# Mutations in a minibinder against a Streptomyces TetR/AcrR family regulator

The target is the TetR/AcrR family transcriptional regulator C-terminal domain-containing protein from Streptomyces sp. TRM68367.

Target sequence: MRRLAERLGTGSTTLYWHVKTKDDVLDLALDAIFHDVPVPRGGGDWCRDVTALLTGWRAALLAHPWSAALLSRPMLGPNVLARSEFLYATLRAAGITGPHLTAAAYGLSNYVIGSALMQATWQPGDDDAAQRAAQEHVQAGADRYPTLAAHGPFTGGDWDTTFTLGLTYLLDGILANAVG

Starting binder sequence: SNSGDDAIKAIKAIKLMDKVIAMLKKKREEVKDDGDQKEMYNMVDELIKYFTEMKRTGMYNLTDAIIFYNILEKVL

Folding the sequences together gives this model.
């Protein structure tokens, strides 16, 4: 696994004669979608840079619906590693260290992954039929679940706005508890 | 941008998806009786469904077609 990940990092030419399994294909495909995720220049506001990176990361996952099902895989290709390196370096430069660095990096990465997966589940290809059906189900039980019926995740809403707000909550929490 | 550019992109996407689907079907046939490659078979089968549905609906994703064409070209 480490050896294959390193070969993925050297570009496609070195790996062509080793692509033999489903896992090899999926690892190459998953890394390929990250090629177009912009890496910020750095040296600015770390919250802004992290937001820009993770927003681009989310956009890449959503643009390739098949990728959401693969996000439990070890992502060790060069495009993913370049973005993960930027994330870790940016958090570290902000003064986040030790267990706080791991928690911040995992919390942010898992939030992007979970957000993209949830949206792909309930609105595949911008089709909201599953979301509408879930809302109708919750409405039918409104006497038992009045808060979900009134304010739950299936009452409509803006996936982009919800993602941005949740990311802000995470960054504010990291800033308050892990910097300094 | 211009309508001629968009038409050329659509034609290229359709041709590339047809090629990708053909490559996937060839790989599926190649591995269908190999128990050690059951997971490859299942993945290829799901990709055929994905690209076939994309073709049926006209919701083209040229980037996906390019990604899998490049990978499959090396596998086959």
């Amino acid at each position: 696994m480490r050896r294959l990940a390193e070969r993925l990092g050297t570009g496609s030419t070195t790996l062509y004669w080793h692509v033999k399994t489903k896992d090899d294909v999926l690892d190459l495909a998953l890394d390929a979608i990250f090629h177009d995720v912009p890496v910020p220049r750095g040296g600015g506001d770390w919250c802004r840079d992290v937001t820009a990176l993770l927003t681009g990361w989310r956009a890449a996952l959503l643009a390739h619906p098949w990728s959401a099902a693969l996000l439990s895989r070890p992502m060790l290709g060069p495009n993913v590693l370049a973005r993960s390196e930027f994330l870790y370096a940016t958090l570290r430069a902000a003064g986040i260290t030790g267990p706080h660095l791991t928690a911040a990096a995992y919390g942010l990465s898992n939030y992007v992954i979970g957000s993209a997966l949830m949206q792909a589940t309930w609105q595949p290809g911008d089709d909201d039929a599953a979301q509408r059906a879930a809302q109708e189900h919750v409405q039918a039980g409104a006497d038992r679940y009045p808060t979900l019926a009134a304010h739950g995740p299936f009452t409509g809403g803006d996936w982009d706005t919800t993602f941005t707000l949740g990311l802000t909550y995470l960054l504010d929490g990291i800033l308050a508890n892990a910097v300094g | 941008s211009n309508s001629g550019d968009d038409a050329i992109k659509a034609i290229k996407a359709i041709k590339l998806m047809d090629k990708v689907i053909a490559m996937l079907k060839k790989k599926r046939e190649e591995v269908k009786d190999d128990g050690d490659q059951k997971e490859m078979y299942n993945m290829v089968d799901e990709l055929i469904k994905y690209f076939t549905e994309m073709k049926r609906t006209g919701m083209y994703n040229l980037t996906d077609a390019i990604i899998f064409y490049n990978i499959l070209e090396k596998v086959l």

Every structure and outcome here is a computed prediction, and none is a laboratory measurement.

## Ile67Glu

What does Ile67Glu do in the binder's third helix, given that the starting design, our first reference, has no reliable pose from which to read contacts?

The design ranks worse. Its placement is also uncertain, so no contact explains the result.

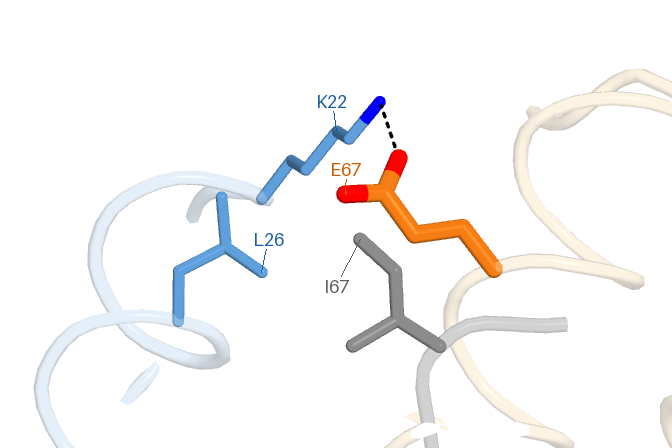
Ile67Glu near target Lys22 and Leu26, with the old binder laid onto the new pose (old side chain gray, new orange, target residues blue). Here and below, any dashes link polar atoms that lie close in one sampled model; the discussion ignores those that don't recur across predictions.

## Phe68Val

How does Phe68Val fare next door, where the old contacts are equally unknown?

It is a poorer predicted binder, again without a dependable pose. Valine offers less nonpolar surface and suits helices poorly, either of which might matter.

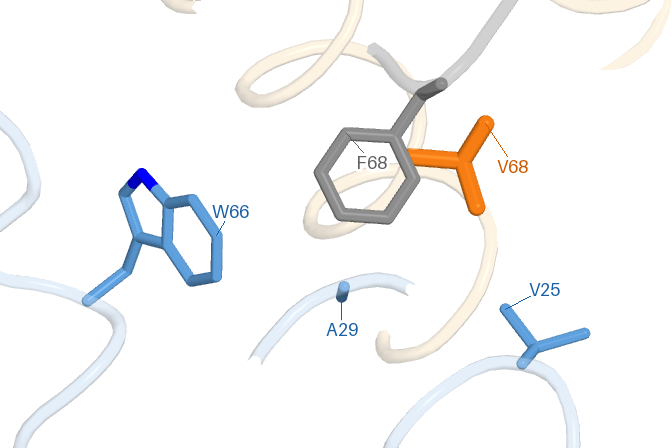
Phe68Val with target Val25, Ala29 and Trp66.

## Glu39Gln

What follows from Glu39Gln, which neutralizes a second-helix residue with no established contacts?

This design ranks far better and becomes the reference. A defined pose emerges, with Gln39 hydrogen bonding to the target's Arg73. Glutamate could also pair with arginine, so that bond alone hardly explains the gain; shedding a negative charge may contribute.

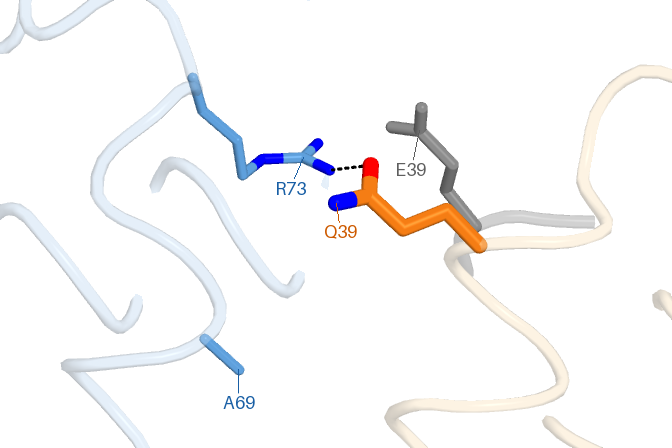
Glu39Gln with target Ala69 and Arg73, the old binder laid onto the new pose.

## Leu72His

The binder's Leu72, in the third helix, rests against the target's Val25. What does Leu72His do?

Predicted binding is much weaker, and the pose becomes uncertain. A polar imidazole is probably a poor substitute for leucine against a nonpolar valine.

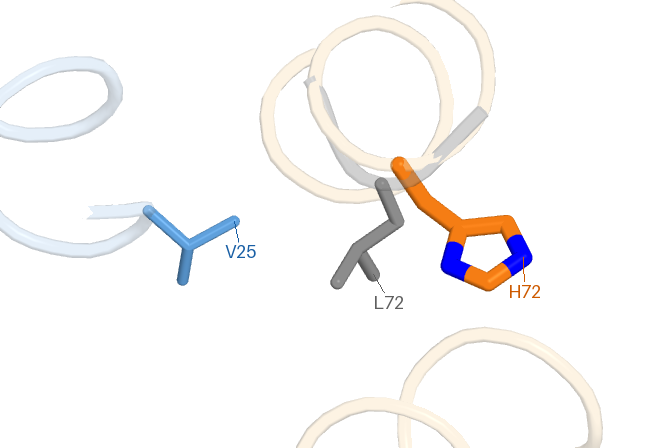
Leu72His with target Val25.

## Lys27Asn + Met40Leu + Phe68Tyr

Binder Lys27, in the first helix, grazes target Val25. Met40, in the second, lies against target Val25 and Leu26, and Phe68 against target Val25, Ala29 and Trp66. What if all three change?

The design ranks far worse, with no trustworthy pose. Tyrosine's hydroxyl may be unwelcome on this nonpolar patch, but the three effects cannot be separated.

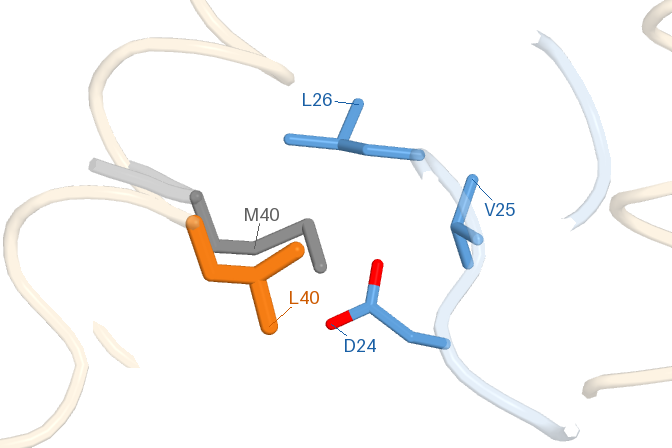
Met40Leu with target Asp24, Val25 and Leu26, the variant laid onto the earlier pose.

## Lys27Asn + Met40Tyr + Leu47Val

What if Lys27 and Met40, both touching target Val25, change together with second-helix Leu47, which leans on target Trp66?

The result is a far poorer predicted binder. In a shifted pose, Asn27 brushes target Lys22, Tyr40 meets Lys22 and Leu26, and Val47 scarcely reaches Trp66. Binder Met43, Asn61 and Thr63 lose their contacts with target Trp66, Ala63 and His64, respectively. Loosening this region plausibly accounts for the drop.

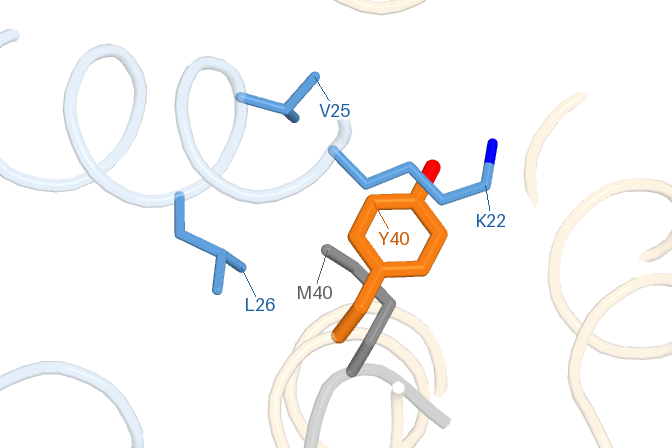
Met40Tyr with target Lys22, Val25 and Leu26, the old binder laid onto the new pose.

## Met43Tyr

Binder Met43, in the second helix, nestles against target Leu26, Trp66 and Leu70. How does tyrosine compare?

It ranks worse. Tyr43 keeps target Leu26 and Leu70, and both touches Ala69 and hydrogen bonds to its backbone. However, it gives up Trp66, while binder Met40 loses target Val25. The new bond apparently does not repay the lost packing.

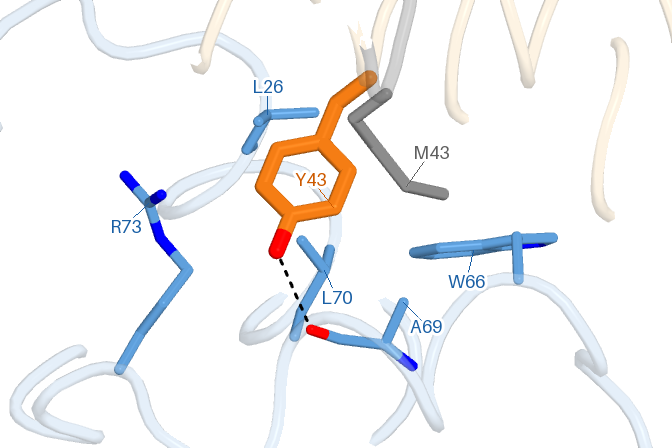
Met43Tyr with target Leu26, Trp66, Ala69, Leu70 and Arg73.

## Asp64Tyr

Binder Asp64, early in the third helix, sits against target His64 and Trp66 and hydrogen bonds to both. What comes of Asp64Tyr?

The design is predicted to bind much more weakly, and no clear pose remains. A bulky ring probably cannot reproduce the bonds of a short carboxylate.

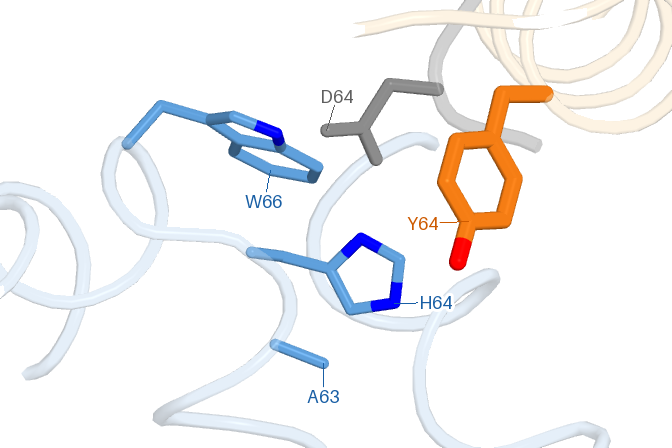
Asp64Tyr with target Ala63, His64 and Trp66, the variant laid onto the earlier pose.

## Met40Tyr + Met43Trp + Tyr50Phe

Along the binder's second helix, Met40 touches target Val25 and Leu26, Met43 touches Leu26, Trp66 and Leu70, and Tyr50 touches Pro65 and Trp66. How does this aromatic trio fare in their place?

It ranks about the same, so the reference stays. The pose is different: Tyr40 has no lasting contact, Trp43 covers target Val19, Lys20, Thr21 and Val25, and Phe50 meets Leu26. New packing seems to offset what is lost.

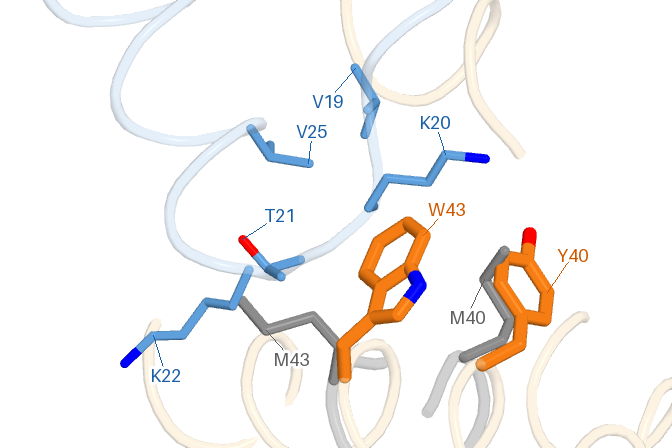
Met43Trp and Met40Tyr with target Val19, Lys20, Thr21, Lys22 and Val25, the old binder laid onto the new pose.

## Lys27Arg

Binder Lys27 only skims target Val25. What happens with Lys27Arg, which keeps the charge?

Predicted binding is weaker. Arg27 makes no consistent target contact, though losing so faint a touch explains little.

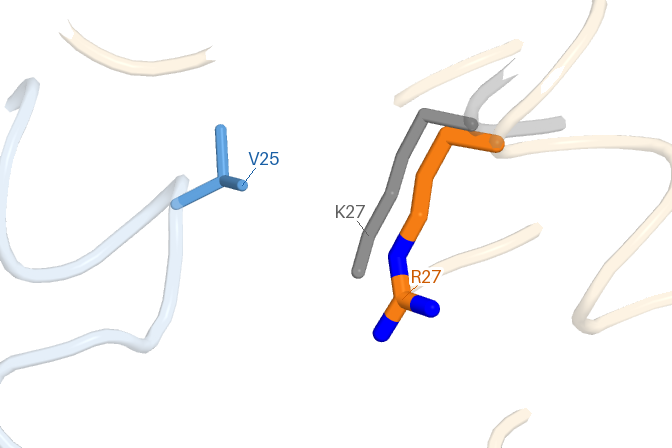
Lys27Arg with target Val25.

## Met43Phe + Ile67Leu + Leu72Phe

Binder Met43 contacts target Leu26, Trp66 and Leu70, Ile67 covers target Ala29 and Ala32, and Leu72 meets target Val25. What if all three take other nonpolar shapes?

The design ranks far worse and lacks a credible pose. Shape seems to matter as well as hydrophobicity, though no single mutation can be blamed.

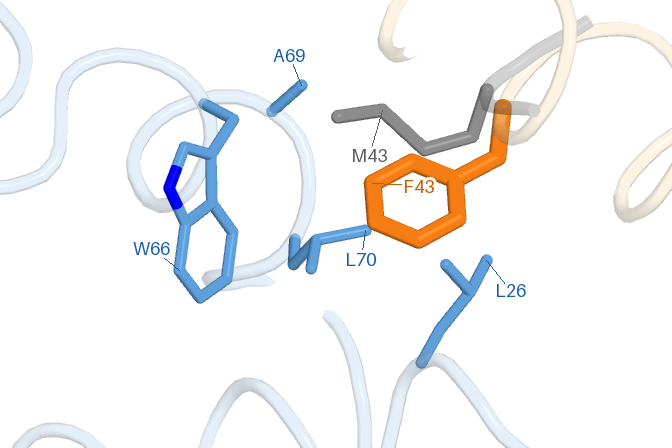
Met43Phe with target Leu26, Trp66, Ala69 and Leu70, the variant laid onto the earlier pose.

## Met43Trp + Thr63Leu + Ile71Asp

What if Met43, on that same patch, changes alongside two third-helix residues: Thr63, against target His64, and Ile71, against target Val25, Leu28 and Ala29?

This is a much poorer predicted binder, with no settled pose. Burying aspartate among nonpolar residues is a likely cost, but it is not tested alone.

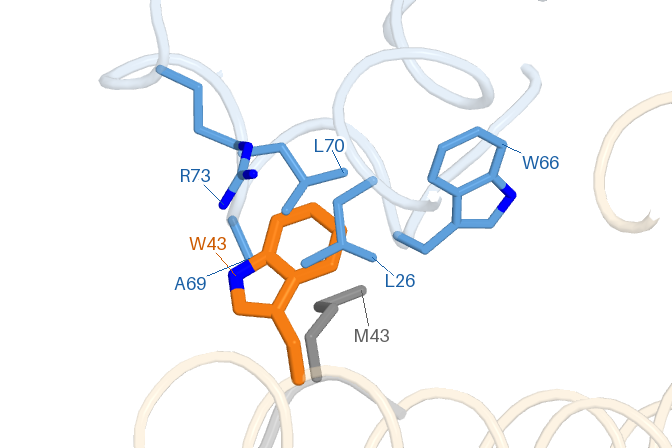
Met43Trp with target Leu26, Trp66, Ala69, Leu70 and Arg73, the variant laid onto the earlier pose.

## Thr63Glu + Asn70Lys + Glu73Lys

In the binder's third helix, Thr63 touches target His64, while Asn70 and Glu73 have no steady partners. What does changing their charges do?

The design is predicted to bind more tightly and becomes the reference. Glu63 keeps target His64 despite approaching the like-charged Asp36, Lys70 rests on target Leu4, and Lys73 remains without a partner.

The pose shifts too. Binder Gln39 trades its bond to target Arg73 for packing on Lys20, Met43 gains target Lys20 and Thr21, and Met40 leaves target Val25 and Leu26. The new packing or added positive charge may help, but the credit belongs to the set.

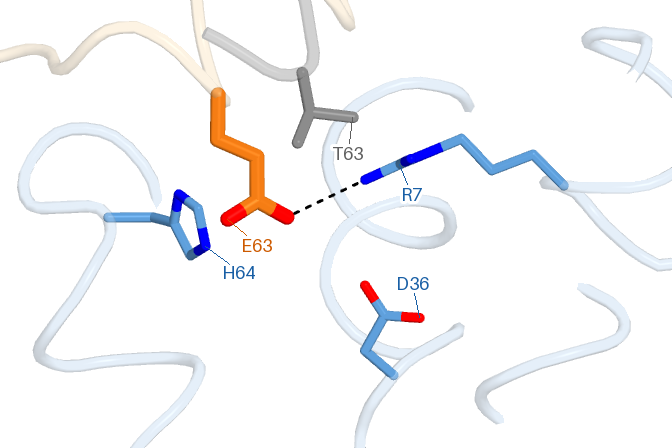
Thr63Glu with target Arg7, Asp36 and His64, the old binder laid onto the new pose.

## Lys70Asp

Binder Lys70 now lies along target Leu4. What does reversing its charge do?

The design ranks far worse, and its pose is no longer reliable. Aspartate lacks lysine's long carbon stem, so lost packing, the negative charge or both may be responsible.

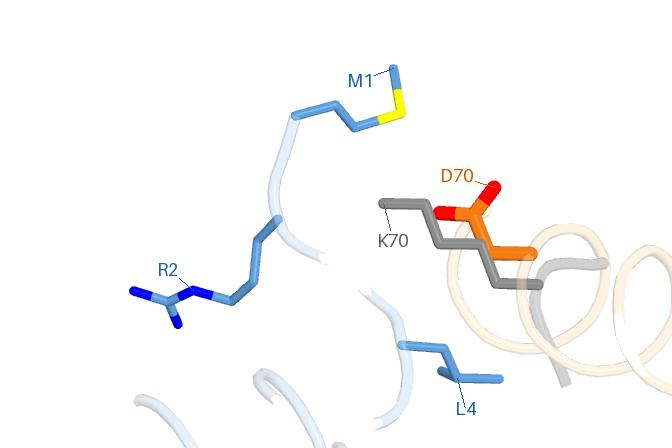
Lys70Asp with target Met1, Arg2 and Leu4, the variant laid onto the earlier pose.

## Tyr50Phe + Ile67Phe + Lys70Trp

Binder Tyr50 now touches target Lys22 and Leu26, Ile67 touches Ala29 and Ala32, and Lys70 touches Leu4. How does this combination fare?

It is predicted to bind far more weakly. Phe67 adds target Leu4 and Leu8, and Trp70 reaches Met1, Leu4 and Leu8. Yet Phe50 keeps only Leu26, and binder Glu63 loses target His64. The larger rings may disturb the fit despite touching more residues.

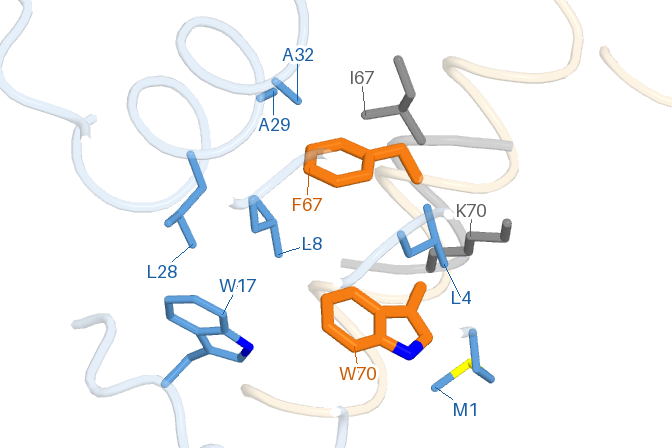
Ile67Phe and Lys70Trp with target Met1, Leu4, Leu8, Trp17, Leu28, Ala29 and Ala32.

## What the predictions favor

The best design carries Glu39Gln + Thr63Glu + Asn70Lys + Glu73Lys. It ranks far better than the start and has a confidently predicted interface.

Final binder sequence: SNSGDDAIKAIKAIKLMDKVIAMLKKKREEVKDDGDQKQMYNMVDELIKYFTEMKRTGMYNLEDAIIFYKILKKVL

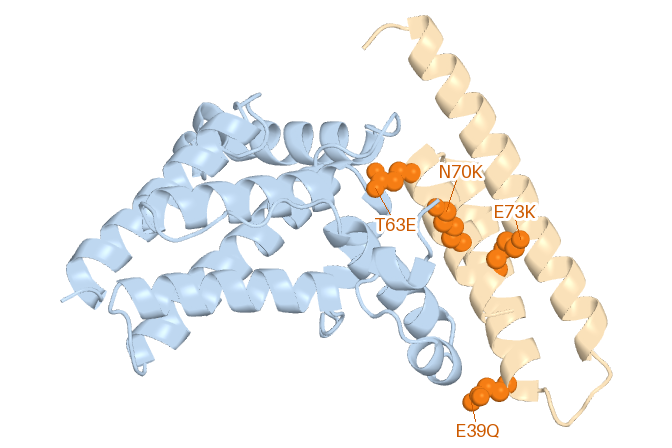
The final complex, with the target pale blue, the binder pale orange and side chains that differ from the start as orange spheres.

The predictions favor a nonpolar third-helix face, with binder Ile67, Phe68, Ile71 and Leu72 covering the target's Val25, Leu28, Ala29, Ala32 and Trp66. Beside it, they favor a short hydrogen-bond acceptor, binder Asp64, at target His64 and Trp66, while binder Asn61 bonds to the backbone of target Ala63.

On the second helix, neutral Gln39 is preferred to glutamate. Together with Met43, Leu47 and Tyr50, it lines the target's Lys20 to Leu26 stretch. At binder position 70, long, positive lysine suits the site by target Leu4 far better than aspartate.

The predictions argue against polar or charged replacements on the nonpolar face, a smaller residue at binder position 68, and tyrosine at 43 or 64. Extra aromatic bulk never improves the ranking here, even when it adds contacts.